# Nanobody replacements against a Rachicladosporium DUF952 protein

The target was a DUF952 domain-containing protein from Rachicladosporium.

Target sequence: MATLRFWYKILDKAPPKPIPRTLPLSPLDAKDGFIHLSVASQIPITAGKFFSASSSLWVLQIQREKLVGRFDFPPPYGEVCPHLHDSEEGLGSNNVVDVIEMRRAATEEWKDVPAMAKLEN

Starting nanobody, numbered sequentially along the chain: EVQLQESGGGLVQAGGSLRLSCAASGRTSSINVVGWFRQAPGKEREFVAEIGWGSGFIYYADSVKGRFTISRDNAKNTVYLQMNSLKPEDTAVYYCAAILGDSYEYKYWGQGTQVTVSS

Computed backbone of the complex, before any changes:
């Protein structure tokens, strides 16, 4: 099975500049007690499902080998939606390698935004 | 707080069609997404299709794209899965499930309905 270099996180607010050592948890991650991540191919789907009210998104490109914590891949999505547990460092300057801003017109679906097709594995 | 009930399963010959229904009750205004999943004996549960309750978002697994159609009737709080060109590989227990607005996860599941496709 091929190993992907990057996992991704969608934010609906611009992250701090510069990226701090540890980014604040999203409200969902704080509620669930772990960080929700996605592989590149899942990002258009997640954006369409959960960010339909947003016209701007910030997609964090994360170097997976630099993440610290326990990974879980629960069904039904398994490896395409990794969960990061027990990560005091979390997401931040050590593992975020790019912040990709995406915008859509009100009539455009997130899956059709050109930047979605450019996300690397 | 949300209950889901599948119906429409049964036995069908390869190449045939079935329509599954997922009736939602309880706090249905909190539903964000409804999906269909399936599980064959000895296999992991797999995703089939999903539809946004209000958003119009639709997504299909590659294995069913072009053969299955998901739709909803909000007046009846019901989601449908039209299954055409059925193959023996589609044999499974089919479950509907819901994501509520405060989660990314399918937390509410029906009991399942058996679909059997004979060769």
């Amino acid at each position: 099975m091929a190993t992907l270099r990057f996992w991704y996180k969608i934010l609906d607010k611009a992250p701090p500049k510069p990226i701090p050592r540890t980014l604040p948890l999203s409200p969902l991650d704080a509620k669930d007690g772990f960080i929700h991540l996605s592989v590149a191919s899942q990002i258009p789907i997640t954006a369409g499902k959960f960010f339909s009210a947003s016209s701007s998104l910030w997609v964090l490109q994360i170097q997976r080998e630099k993440l610290v914590g326990r990974f879980d891949f629960p069904p039904p999505y398994g490896e395409v939606c990794p969960h990061l547990h027990d990560s005091e460092e979390g997401l931040g300057s050590n593992n975020v390698v790019d912040v990709i801003e995406m915008r859509r017109a009100a009539t455009e679906e997130w899956k059709d935004v050109p930047a979605m097709a450019k996300l690397e594995n | 707080e949300v209950q889901l009930q599948e119906s429409g399963g049964g036995l069908v010959q390869a190449g045939g069609s079935l329509r599954l229904s997922c009736a939602a009750s309880g706090r249905t205004s909190s539903i964000n997404v409804v999906g269909w999943f399936r599980q064959a004996p000895g296999k992991e549960r797999e995703f089939v299709a999903e539809i946004g309750w209000g958003s119009g978002f639709i997504y299909y697994a590659d294995s069913v794209k072009g053969r299955f159609t998901i739709s909803r009737d909000n007046a009846k709080n019901t989601v449908y899965l039209q299954m055409n060109s059925l193959k023996p590989e589609d044999t499974a227990v089919y479950y509907c499930a819901a994501i509520l607005g405060d989660s990314y996860e399918y937390k509410y599941w029906g009991q399942g309905t058996q679909v059997t496709v004979s060769s």

All structures were computed, and the binding outcomes came from those predictions rather than from measurements.

## The CDR loops

Trial 1 combined p.Ser55Thr and p.Phe57Tyr in the nanobody's CDR2 with p.Glu105His and p.Tyr106Leu in CDR3: a worse predicted binder than the start. Neither design could be placed reliably on the target, so contacts offered no explanation.

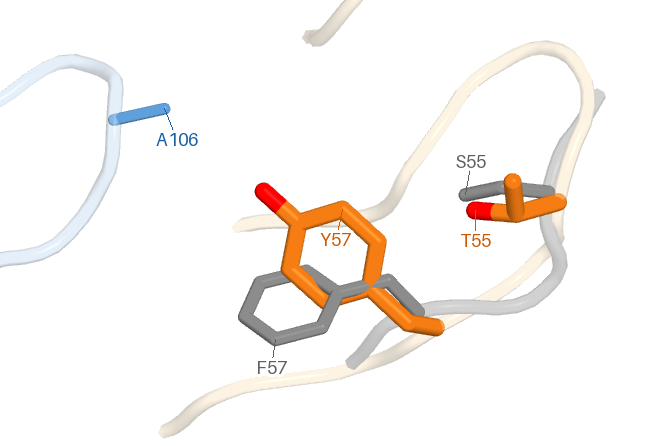
Replacements p.Phe57Tyr and p.Ser55Thr with target Ala106, showing old side chains in gray, new ones in orange and target residues in blue. These views use one predicted model apiece and draw its polar contacts as dashes; the text counts only contacts that most of the models share.

With p.Asn32Gln in CDR1, p.Glu50Asp and p.Ser55Gly in CDR2, and p.Ile99Leu in CDR3, predicted binding went down in trial 2. These mostly conservative changes left the binding mode unresolved.

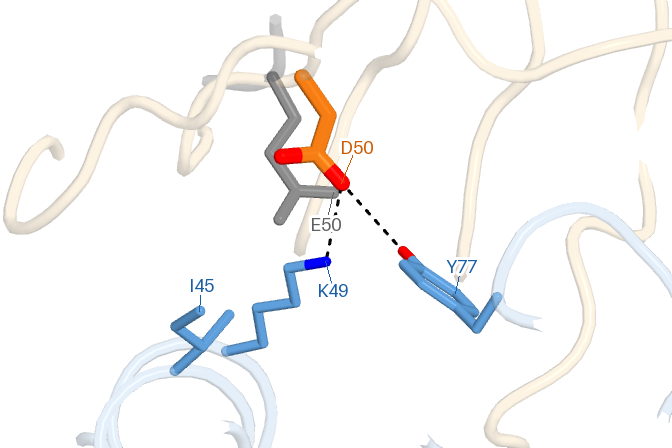
Replacement p.Glu50Asp with target Ile45, Lys49 and Tyr77.

In trial 3, predicted affinity for p.Phe57Trp, p.Asp102Tyr, p.Tyr104Ala and p.Tyr106Ile was compromised. Redistributing aromatic rings across CDR2 and CDR3 yielded no dependable contacts, and the start remained the running best.

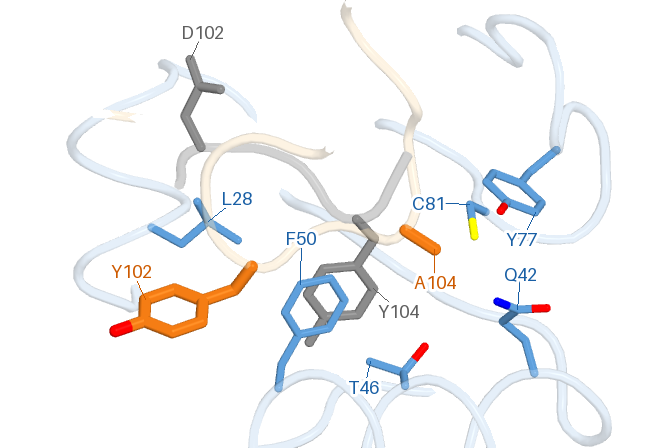
Replacements p.Tyr104Ala and p.Asp102Tyr with target Leu28, Phe50 and Tyr77.

Taken alone, p.Tyr104Arg in CDR3 was predicted in trial 4 to bind more tightly than the running best. A defined pose emerged, with binder Arg104 lying against target Leu28, His36 and Phe50. Arginine's long aliphatic stem and flat, cationic tip may have suited this mix of aliphatic and aromatic neighbours. The replacement was carried forward.

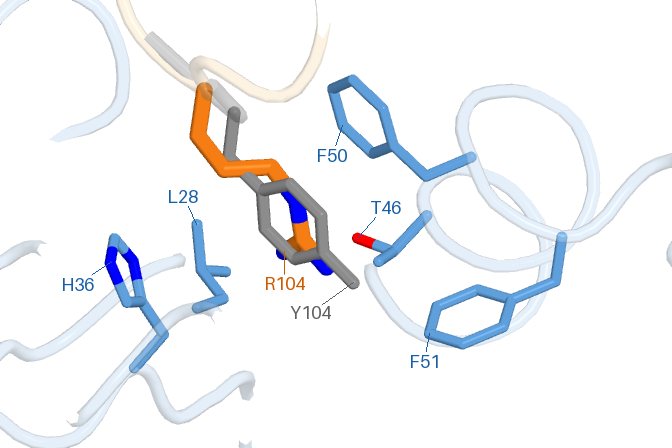
Replacement p.Tyr104Arg with target Leu28, His36 and Phe50.

## CDR2 near target Glu109 and CDR3 near target Leu28

Trial 5 introduced p.Gly56Asp in CDR2; predicted binding was roughly preserved. The glycine had only grazed target Glu109, and the aspartate found no lasting partner, consistent with the neutral result. It was not retained.

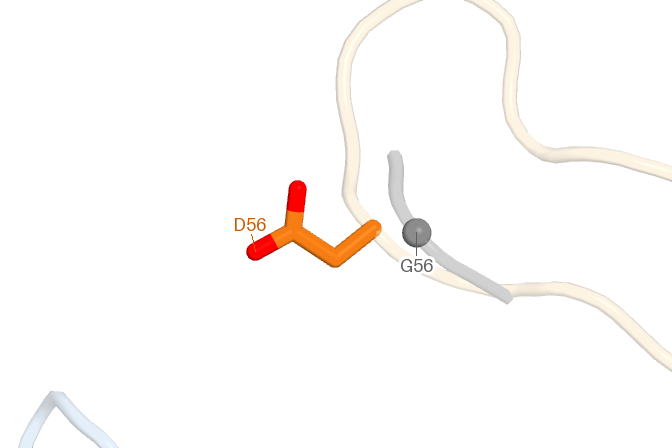
Replacement p.Gly56Asp, with no target residue close enough to draw.

Trial 6 made p.Arg104Pro: a far worse predicted binder. The arginine that had met target Leu28, His36 and Phe50 was gone, and the pose became uncertain. Proline probably lacked the reach and chemistry to stand in for it.

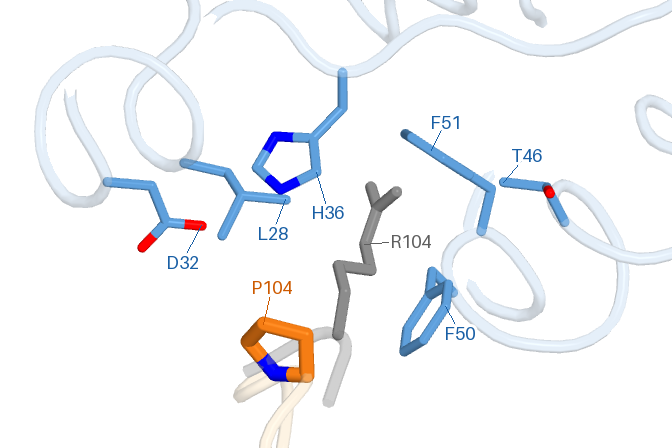
Replacement p.Arg104Pro with target Leu28, His36 and Phe50.

With p.Asn32Ser, p.Asp102Phe and p.Tyr106Trp in trial 7, predicted binding went down sharply. The original residues had made only light contacts: Asn32 with target Lys49 and Phe50, Asp102 with target Leu28 and Lys31, and Tyr106 with target Tyr77. The variant had no reliable placement, and no single replacement could be blamed.

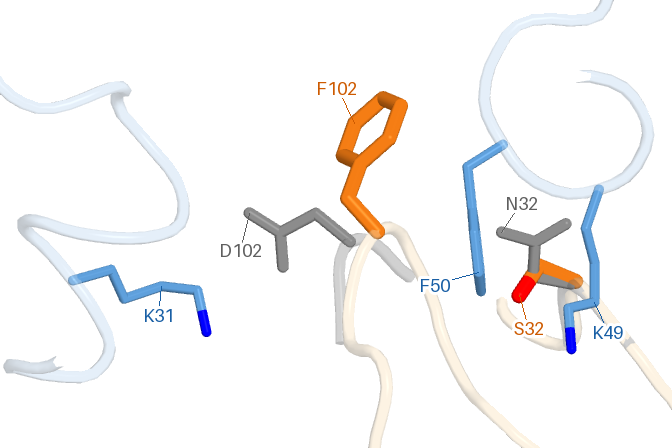
Replacements p.Asp102Phe and p.Asn32Ser with target Lys31, Lys49 and Phe50.

## The target's Ile45 helix and Tyr77 loop

In trial 8, predicted affinity for p.Gly54Asn, p.Gly56Asp, p.Tyr59Asp and p.Tyr106Trp improved. Binder Trp106 formed a hydrogen bond to target Tyr77, which the tyrosine had merely brushed. In CDR2, Asn54 stayed clear of the target, Asp56 remained in marginal contact with target Glu109, and Asp59 gave up most of the packing on target Ile45. The new bond may have helped, but its effect was not isolated. All four replacements entered the running best.

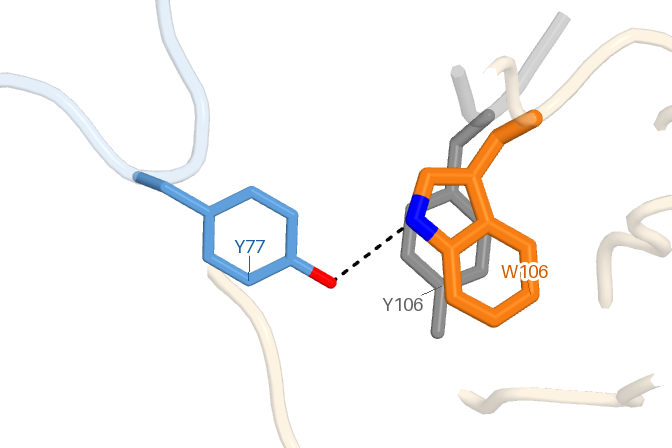
Replacement p.Tyr106Trp with target Tyr77.

On its own, p.Phe57Gly in trial 9 was predicted to bind less tightly than the running best. The ring had covered target Ile45, Gly48 and Lys49, whereas glycine made a backbone-to-backbone hydrogen bond with Gly48. Binder Val33, Phe47 and Glu50 gained packing on target Phe50, Pro76 and Tyr77, respectively, but binder Trp106 lost its hydrogen bond. In this background, the gains apparently fell short of the losses.

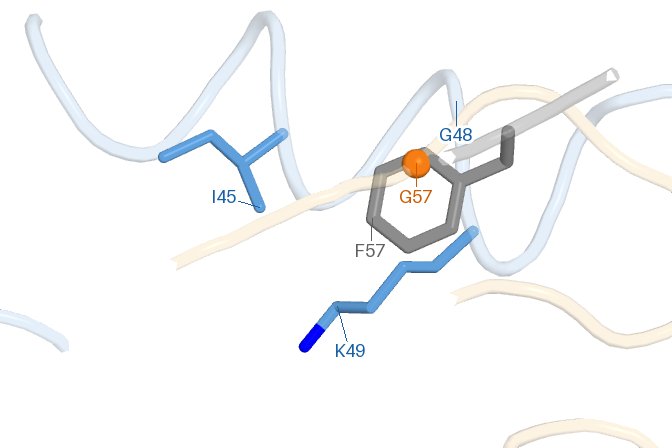
Replacement p.Phe57Gly with target Ile45, Gly48 and Lys49.

Trial 10 introduced p.Phe57His, p.Asp59Trp and p.Ile99Tyr; predicted binding was greatly diminished. Binder Phe57 had rested on the target helix, Asp59 had skimmed its Ile45, and Ile99 had sat against its Phe50. No trustworthy pose remained. Extra bulk at binder positions 59 and 99 was one possible cause.

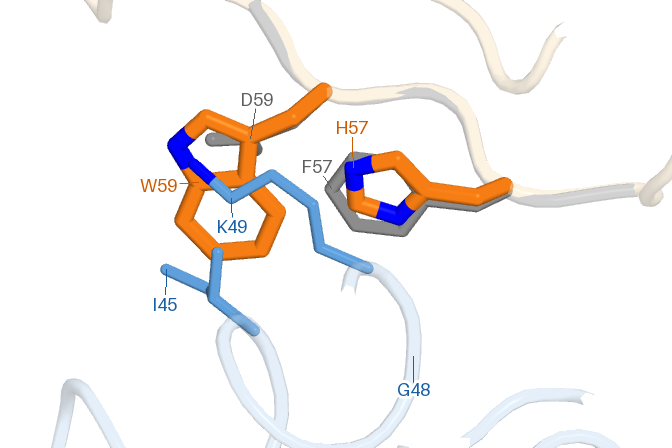
Replacements p.Phe57His and p.Asp59Trp with target Ile45, Gly48 and Lys49.

Trial 11 combined p.Ser55Gly, p.Phe57Gly and p.Gly101Pro: a far better predicted binder, which became the running best. Binder position 55 shifted its faint contact from target Ser52 to Glu109, and Gly57 only grazed the helix that the ring had covered. In CDR3, Pro101, like the glycine before it, had no steady target partner.

Elsewhere, binder Asn32 and Val33 closed onto target Phe50, and binder Glu50 onto target Tyr77. Binder Arg104 lost its packing on target His36, and binder Trp106 its hydrogen bond. Since p.Phe57Gly alone had been unfavorable, the gain required at least one companion. The glycines may have let CDR2 settle closer while proline stiffened CDR3.

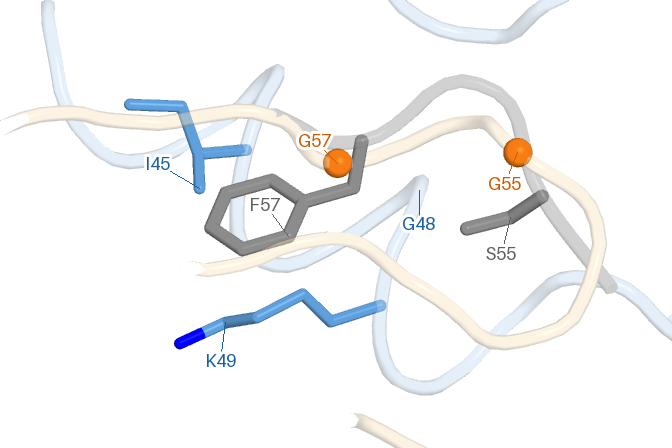
Replacements p.Phe57Gly and p.Ser55Gly with target Ile45, Gly48 and Lys49.

## The polar contacts and the surface around target Phe50

With p.Asp56Trp, p.Ile58Val and p.Asp102Tyr in trial 12, predicted binding fell steeply. Binder Asp56 had packed against target Gly48 and Glu109, despite the latter's like charge, and hydrogen-bonded to the backbone of target Trp110. Binder Ile58 had lightly touched target Ile45, and the backbone of binder Asp102 had hydrogen-bonded to target Lys31. The pose became uncertain, perhaps because large rings fitted these polar sites poorly.

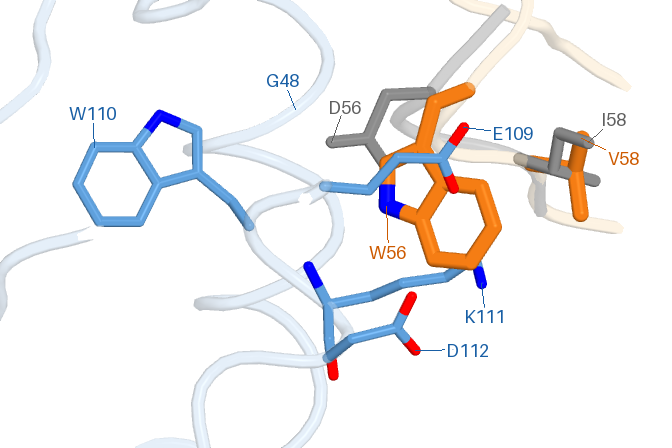
Replacements p.Asp56Trp and p.Ile58Val with target Gly48, Glu109 and Trp110.

In trial 13, predicted affinity for p.Asn54Asp was compromised. Aspartate packed against and hydrogen-bonded to target Ser52, which asparagine had scarcely reached, so the contacts did not explain the decline. Another negative charge in an already acidic CDR2 may have carried a cost.

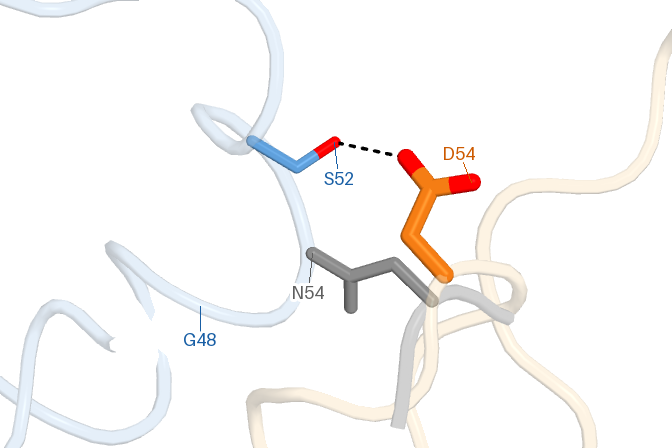
Replacement p.Asn54Asp with target Gly48 and Ser52.

Taken together, p.Glu50Gly, p.Asp56Asn and p.Arg104Thr in trial 14 gave a variant predicted to bind far less tightly than the running best. Binder Glu50 had formed a salt bridge with target Lys49 and a hydrogen bond with target Tyr77, both beyond glycine's reach. Binder Asp56 and Arg104 had also engaged the target, so the loss of a clear pose had several possible sources.

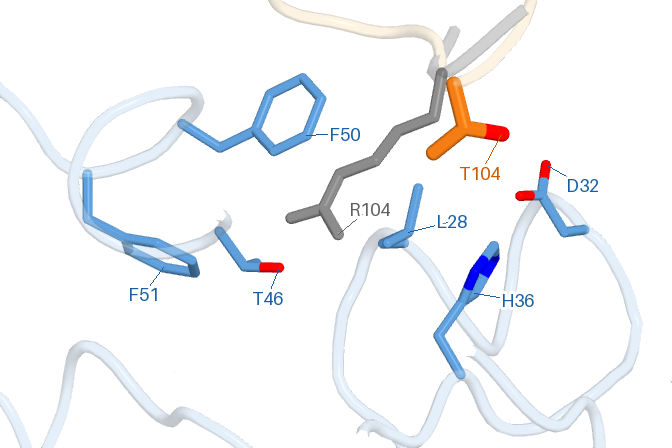
Replacement p.Arg104Thr with target Leu28, His36 and Phe50.

Trial 15 introduced p.Arg104Leu; predicted binding was severely diminished. Arginine had lain against target Leu28 and Phe50, whereas the leucine variant could not be placed reliably. Hydrophobicity alone seemed insufficient. Tyrosine and proline had also fared worse than arginine, suggesting that its length, charge or both mattered.

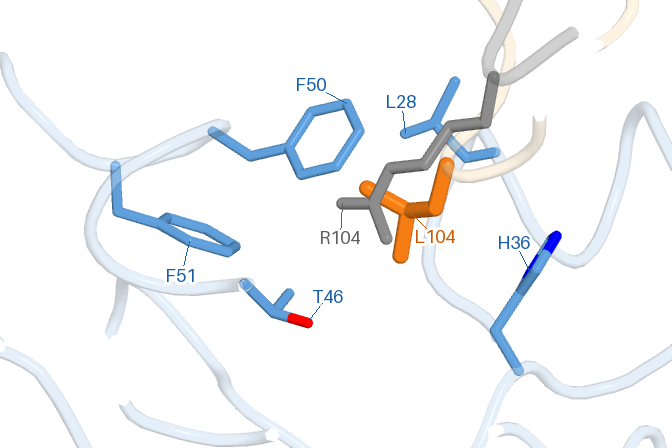
Replacement p.Arg104Leu with target Leu28, His36 and Phe50.

Trial 16 combined p.Asn32Tyr, p.Glu50Asp, p.Gly52Tyr and p.Asp59Glu: a far worse predicted binder, with no dependable pose. Binder Asn32 and Asp59 had packed against target Phe50 and Ile45, respectively, and binder Gly52 had just reached target Lys49. Shortening binder Glu50 may have strained its salt bridge, or the tyrosines may have crowded the helix.

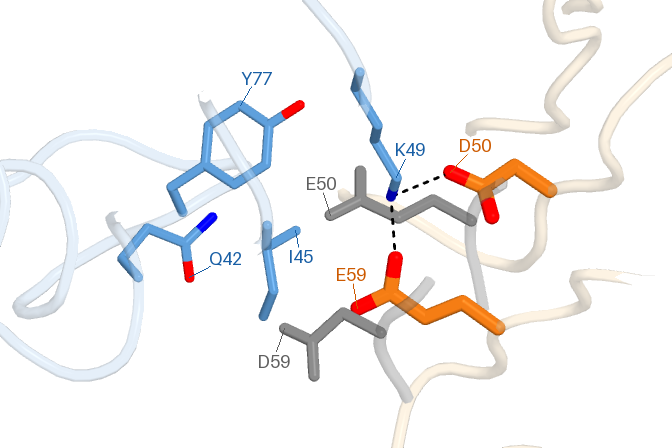
Replacements p.Glu50Asp and p.Asp59Glu with target Gln42, Ile45, Lys49 and Tyr77.

## The whole interface

The overall best design came from trial 11, with a confidently modelled interface and far better predicted binding than the start. It carried p.Gly54Asn, p.Ser55Gly, p.Gly56Asp, p.Phe57Gly, p.Tyr59Asp, p.Gly101Pro, p.Tyr104Arg and p.Tyr106Trp.

Final sequence: EVQLQESGGGLVQAGGSLRLSCAASGRTSSINVVGWFRQAPGKEREFVAEIGWNGDGIDYADSVKGRFTISRDNAKNTVYLQMNSLKPEDTAVYYCAAILPDSREWKYWGQGTQVTVSS

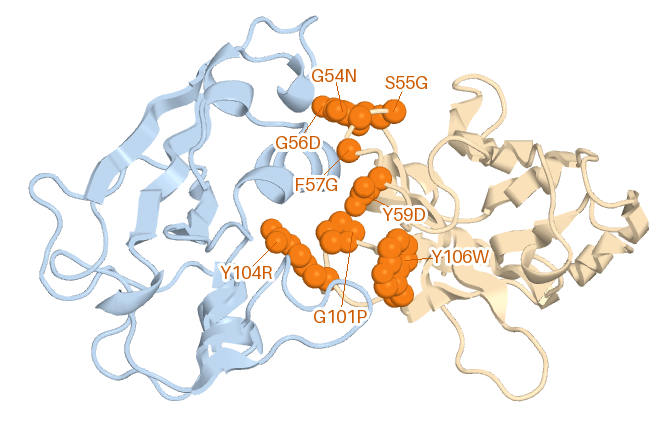
The final complex, with the target in pale blue, the binder in pale orange and side chains differing from the start as orange spheres.

The predictions favored a binder that surrounded target Phe50 with Asn32, Val33, Ile99 and Arg104. The long, cationic side chain at 104, which also reached target Leu28, was the best-supported preference. The favored interface also paired an acidic binder Glu50 with target Lys49 and Tyr77, and aromatic framework residues Phe37 and Phe47 with target Pro76. Compact aspartates at binder positions 56, 59 and 102 met the target's Trp110 backbone, Ile45 and Lys31, respectively.

Glycine at binder position 57 was favored alongside Gly55 and Pro101, but not alone. The predictions disfavored replacing binder Arg104 or putting aspartate at 54. They also disfavored combinations that shortened binder Glu50 or introduced large aromatics at 32, 52, 56, 59, 99 or 102, although those effects were never separated.